Designing a minibinder for a PepSY-like domain protein

The chemical problem at this site was one of mixed character. Greasy side chains lay beside lysines and an arginine along a helical stretch, and the neighboring loops and strands offered polar groups and exposed backbone. A partner had to cover the nonpolar parts without stranding the polar ones away from water. The target was a beta-lactamase-inhibitor-like PepSY-like domain-containing protein from Chitinophagaceae, and the binder was a helical minibinder of 69 residues. All structures and binding effects described here were predicted by computation, and none was measured.

The target sequence: MKNVILTCIASLVVVAQLSAQQTGRPVITDNLQSMQMNALPVSKIHVKAMRDFLKRDKPAANAEWMIVENGFVVKYTDKNNSHCRSVYNSRGQFSYTIKQYYESNMPRDVRGMVKSQYYDFTITLVEEIITPLRPLVYVVHLEDANTLKNIRISDREMEVKDEYKRNWPK

The starting binder: NEEEEKEYKKEAEEMAKEMEEQLKEVDGEDRKELEAEFEEAKNSKGYEAVAKFYMIKIKYYTVLYKLNQ

In the starting model, the binder's third helix supplied most of the interface. Its Y47 and V50 lay against target V47, its Y54 against target M50 and L54, and its K57 and Y61 against target L54 and K58, respectively. Further along, binder T62 and Y65 made hydrogen bonds to the target's N62 backbone and to N81. From the first helix, binder E11 formed a salt bridge with target R51. Each candidate was made from the best design so far, the incumbent, and compared with it.

Candidate 1. With E5K+E11R, the predicted effect was negative. Binder E5 had made no steady contact with the target, whereas E11 had been paired with target R51. The candidate could not be placed reliably, so its new contacts were unknown. An arginine facing another arginine could have turned attraction into repulsion, although the two replacements were not separated. The starting design remained the incumbent.

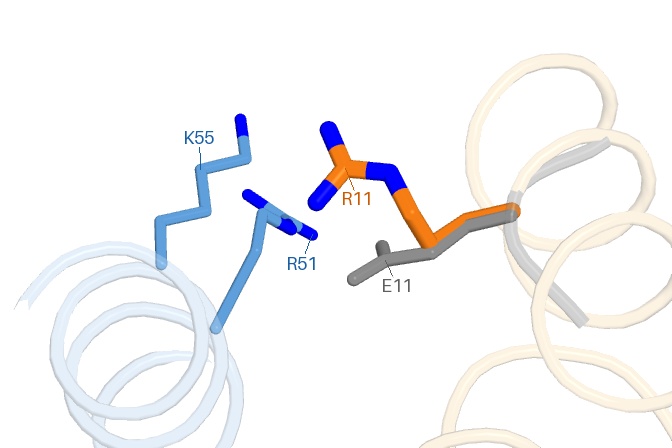
E11R near target R51 and K55, with the variant laid onto the earlier pose, the old side chain in gray, the new one in orange and target residues in blue. These views use one predicted model apiece and draw its polar contacts as dashes; the text counts only contacts that most of the models share.

Candidate 2. Y54R had a negative predicted effect and was dropped. The binder's tyrosine had rested on target M50 and L54, and with arginine there, no dependable binding arrangement emerged. A flexible, charged side chain was probably a poor substitute for a flat ring on this nonpolar patch, especially with target R51 close by.

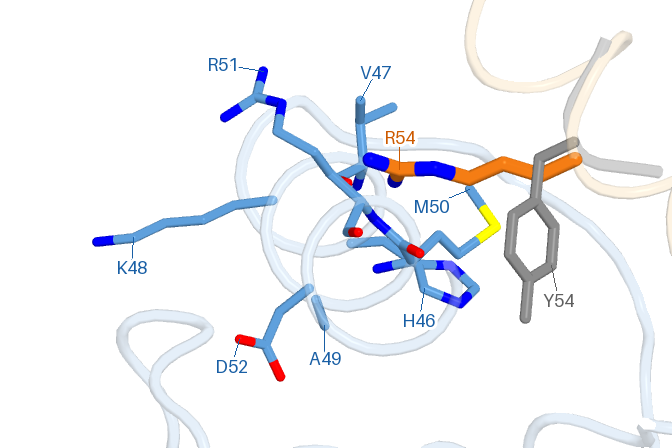
Y54R laid onto the earlier pose, near target V47, M50 and R51.

Candidate 3. For E11A+M15A, the predicted effect was positive. Binder A11 gave up the salt bridge and only grazed target R51, while position 15 had no steady target contact as either methionine or alanine. Elsewhere, binder M55 came to rest on target M50, and binder K57 and Y61 lost their contacts with target L54 and K58. These changes did not readily explain the gain, and neither replacement could be credited alone. Both were carried forward in the new incumbent.

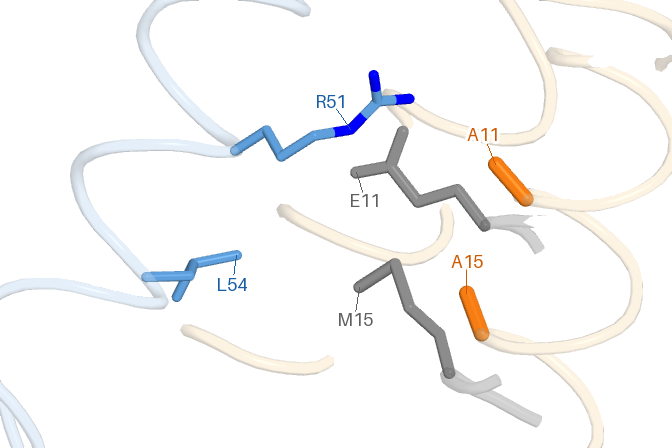
E11A+M15A, shown with target R51 and L54.

Candidate 4. Y65K gave a negative predicted effect. The tyrosine, late in the binder's third helix, had lain against target A61 and T77 and hydrogen-bonded to N81. Lysine kept all of these interactions, and binder K57 even regained target L54, so the contacts alone did not account for the loss. Perhaps a rigid ring covered this surface better than a mobile chain. The tyrosine stayed.

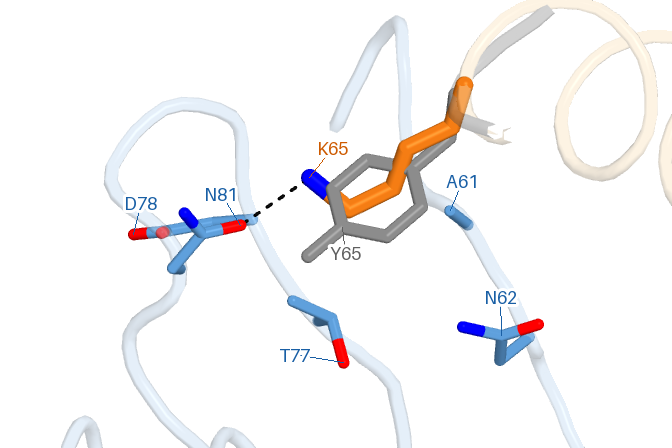
Y65K beside target A61, T77 and N81.

Candidate 5. The predicted effect of A51Q was strongly negative. The alanine, in the binder's third helix, had sat against target V42, and the glutamine version found no convincing position on the target. A methyl group may have been about all that this spot could hold. The incumbent was unchanged.

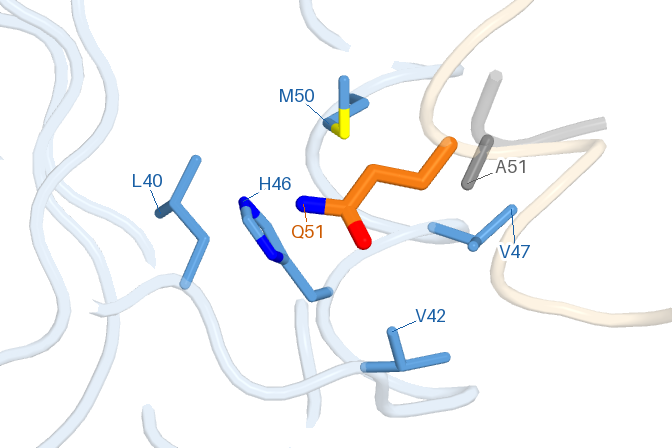
A51Q with target V42, V47 and M50 nearby.

Candidate 6. Y54W also produced a large negative predicted effect. In the incumbent, binder Y54 lay against target M50, R51 and L54 and made a hydrogen bond to R51. Tryptophan left the placement of the binder uncertain and was not kept. Since arginine had also lost ground here, the position seemed to need the particular size and shape of tyrosine, and possibly its hydroxyl; aromatic character alone was not enough.

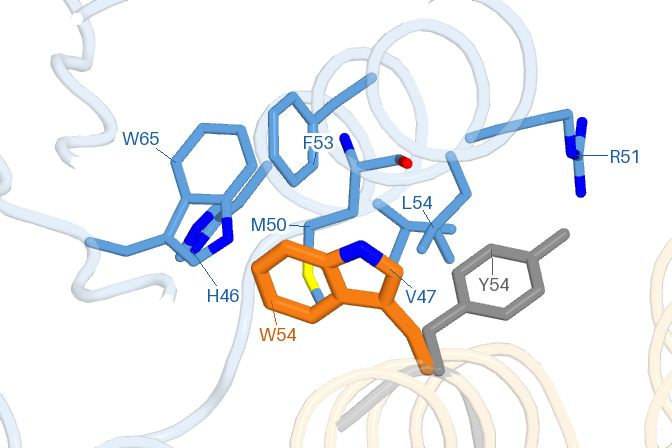
Y54W laid onto the earlier pose, among target M50, R51 and L54.

Candidate 7. A51L+Q69E was set aside after a strongly negative predicted effect. Binder A51 had touched target V42, and Q69, at the binder's loop-like tail, had only brushed target N81. No trustworthy complex was obtained for the pair. Leucine is nonpolar, so crowding at position 51 would have explained both this result and the glutamine one, but a contribution from Q69E could not be excluded.

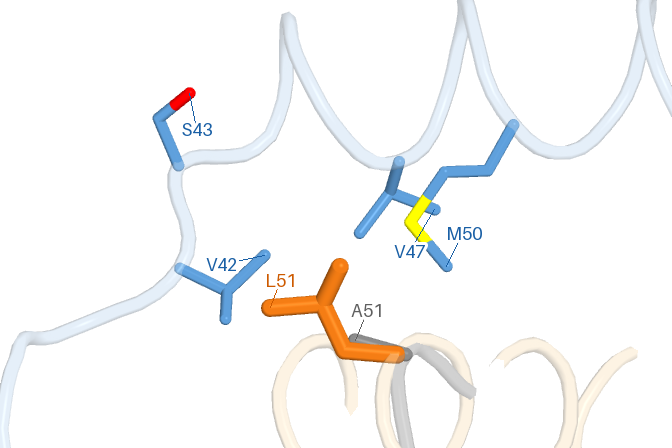
A51L laid onto the earlier pose, near target V42, S43, V47 and M50.

Candidate 8. With Y65Q, the predicted effect was negative. The binder's glutamine made a hydrogen bond to the backbone of target D78, but it lost the tyrosine's contacts with target A61 and T77 and the hydrogen bond to N81. Taken with the lysine result, this suggested that hydrogen bonding could not make up for the broad face of the ring. Tyrosine was again retained.

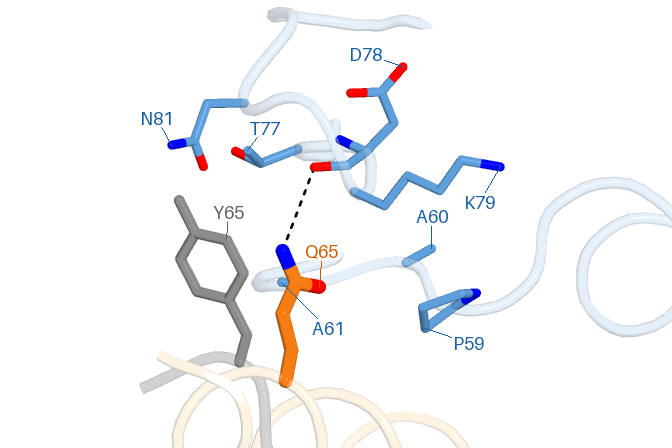
Y65Q with target A61, T77, D78 and N81.

Candidate 9. The predicted effect of M55F was essentially neutral. The methionine in the binder's third helix had touched target M37 and M50; phenylalanine kept M50 and exchanged M37 for V42. One hydrophobic side chain apparently served about as well as the other, and the incumbent kept its methionine.

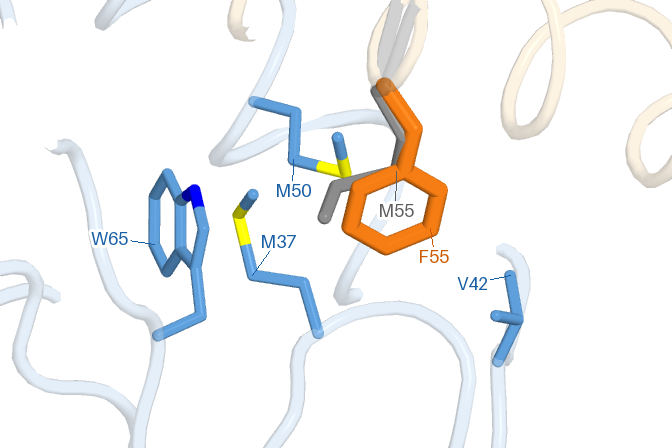
M55F among target M37, V42, M50 and W65.

Candidate 10. T62Y brought a large negative predicted effect. Binder T62 had nestled against N62 in a target loop and hydrogen-bonded to its backbone. With tyrosine, the model gave no reliable docking. Tyrosine also has a hydroxyl, but holds it much farther from the helix, and the ring probably did not fit so close to the loop. The replacement was discarded.

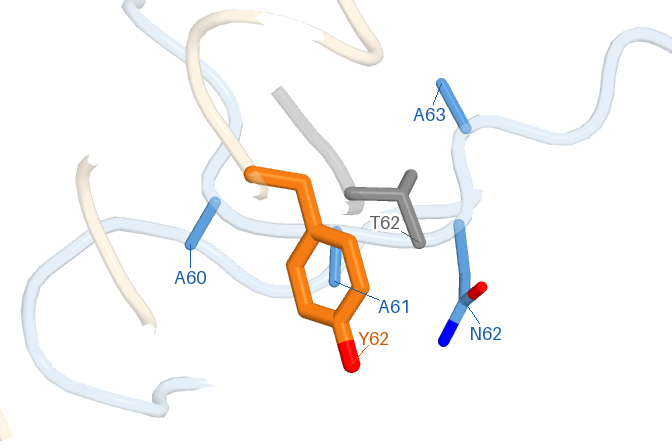
T62Y beside the target loop of A60, A61, N62 and A63.

Candidate 11. For Y8D, the predicted effect was negative. The tyrosine in the binder's first helix had leaned on target K44, and aspartate traded that contact for a salt bridge with target R51. Binder K57 and I58 also picked up contacts with target L54. These additions apparently did not repay the loss of the ring against the lysine, perhaps because exposed salt bridges compete with water. The incumbent stood.

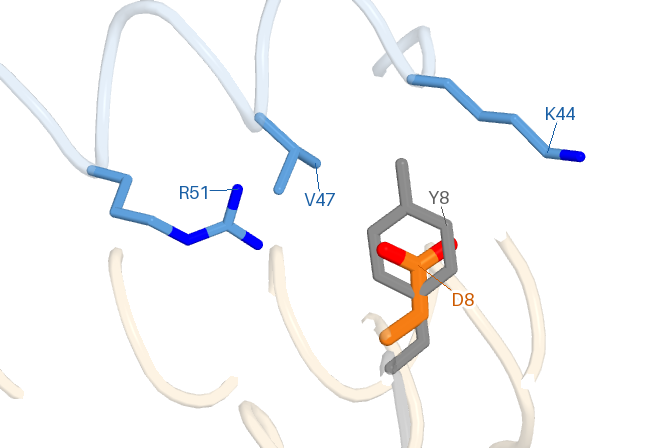
Y8D with target K44, V47 and R51.

Candidate 12. A51N was strongly negative in its predicted effect and was not adopted. Where the binder's alanine had met target V42, even the fairly short asparagine left the complex without a credible arrangement. Every larger residue tried here, polar or not, had now appeared in a much poorer candidate, which pointed to lack of room as the common cause.

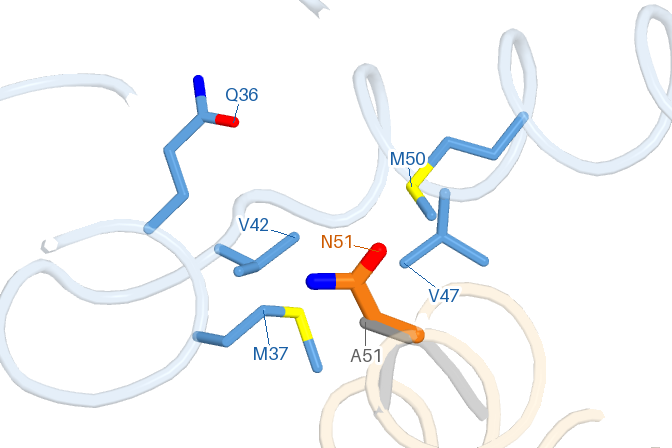
A51N laid onto the earlier pose, near target M37, V42, V47 and M50.

Candidate 13. Y54D+T62M had a large negative predicted effect. It removed both the binder's ring against target M50, R51 and L54 and its threonine against target N62, along with their hydrogen bonds, and the candidate could not be positioned with confidence. Aspartate offers little nonpolar surface and methionine has no hydroxyl, so either could have been responsible. Neither was kept.

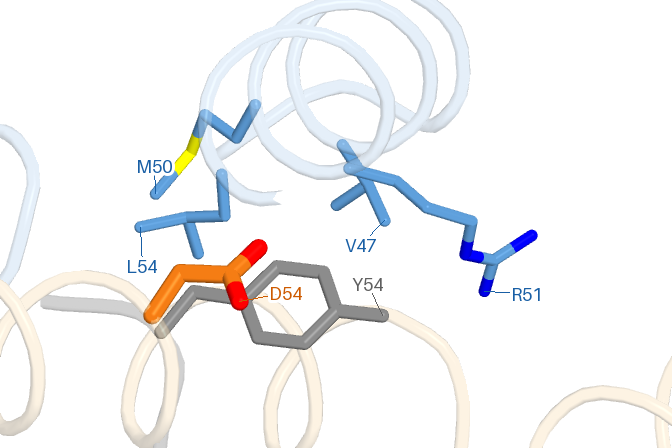
Y54D laid onto the earlier pose, with target V47, M50, R51 and L54.

Candidate 14. The predicted effect of E4D+T62S was negative. The shorter acid in the binder's first helix lost the salt bridge that E4 had made with target K44. Serine kept the hydrogen bond to the target's N62 backbone but lost threonine's close fit against that residue. Elsewhere, binder Y47 gained hydrogen bonds to the backbone of target I45 and V47, and binder K57 touched target L54, while binder Y8 and I58 parted from target K44 and A63. Either shortening could have been costly, and the incumbent remained.

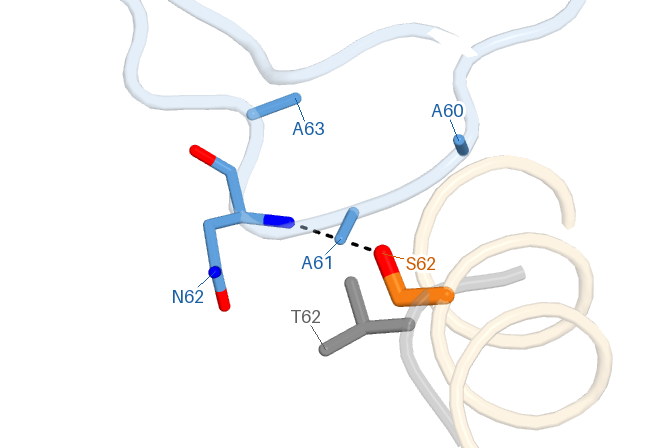
T62S beside target A60, A61, N62 and A63.

Candidate 15. With I58M, the predicted effect was strongly positive. The isoleucine in the binder's third helix had touched only target A63. Methionine kept that contact and extended to target M50, F53, L54, P59 and W65. Its longer, unbranched chain seemed to follow a hydrophobic pocket that the branched isoleucine had left unfilled. Binder M55, K57 and Y61 also gained contacts with target W65, L54 and K58, respectively, although binder T62 lost its backbone hydrogen bond and Y65 lifted away from target A61 and T77. This candidate became the incumbent.

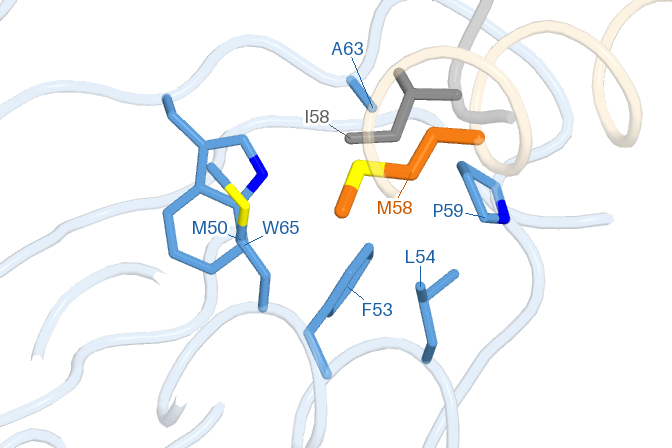
I58M among target M50, F53, L54, P59, A63 and W65.

Candidate 16. A11E had a positive predicted effect and was kept. The binder's alanine had scarcely reached target R51, whereas the restored glutamate lay against it and re-formed the salt bridge. The binder also shifted, recovering the hydrogen bond from its T62 to the target's N62 backbone and the contacts of its Y65 with target A61 and T77. In exchange, binder Y54 lost target V47 and its hydrogen bond to R51, and binder M58 lost target P59. Glutamate was thus favored in this setting, so the earlier gain from E11A+M15A may have come from M15A, or the preference at position 11 may have depended on the rest of the interface.

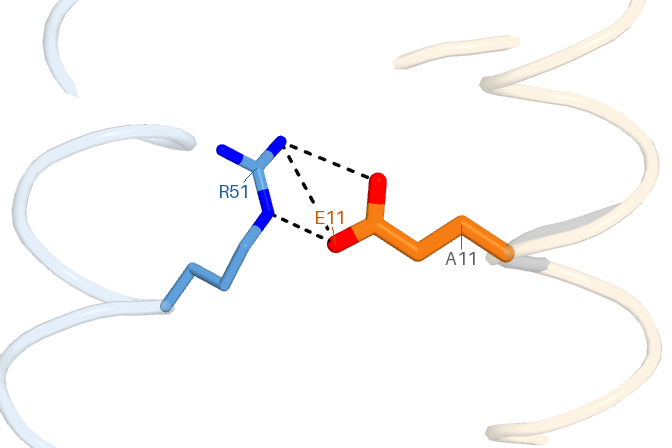
A11E beside target R51, with the old binder laid onto the new pose.

Candidate 16 was the best design overall. It differed from the start only by M15A+I58M, yet its predicted binding was far better, and its interface was modelled with confidence.

The final binder: NEEEEKEYKKEAEEAAKEMEEQLKEVDGEDRKELEAEFEEAKNSKGYEAVAKFYMIKMKYYTVLYKLNQ

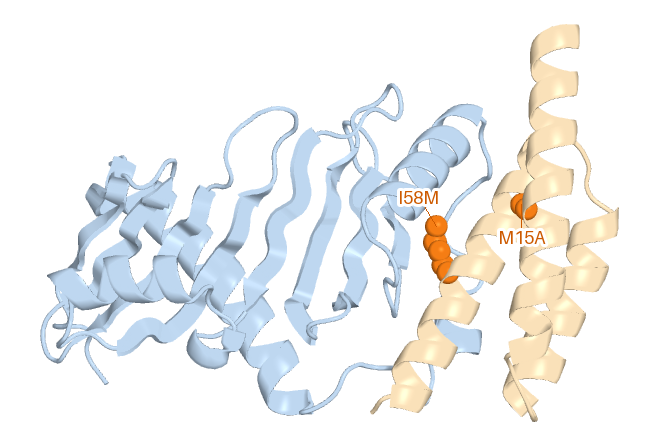
The whole final complex, with the target in pale blue, the binder in pale orange and the side chains that differ from the start as orange spheres.

What, then, did this target want? At the center, the predictions favored a long, flexible hydrophobic residue at binder position 58, with methionine reaching target M50, F53, L54, A63 and W65. Beside it they favored tyrosine at binder position 54, against target M50, R51 and L54, and a small alanine at position 51, against target V42. Binder position 55 accepted methionine or phenylalanine when I58 was present. Binder Y47, V50, K57 and Y61 lined the interface too, but were never varied.

At one end of the site, the predictions favored a compact threonine at binder position 62, against the target's N62 backbone, and tyrosine at position 65, against target A61, T77 and N81. At the other, they favored tyrosine at binder position 8 against target K44, and glutamate at position 11 against target R51. Glutamate at binder position 4 also paired with target K44, though its value was not isolated. The predictions argued against enlarging binder position 51, putting a bulky ring at 62, replacing the tyrosines at 8, 54 or 65 with the residues tried, and, less certainly, facing target R51 with a positive charge.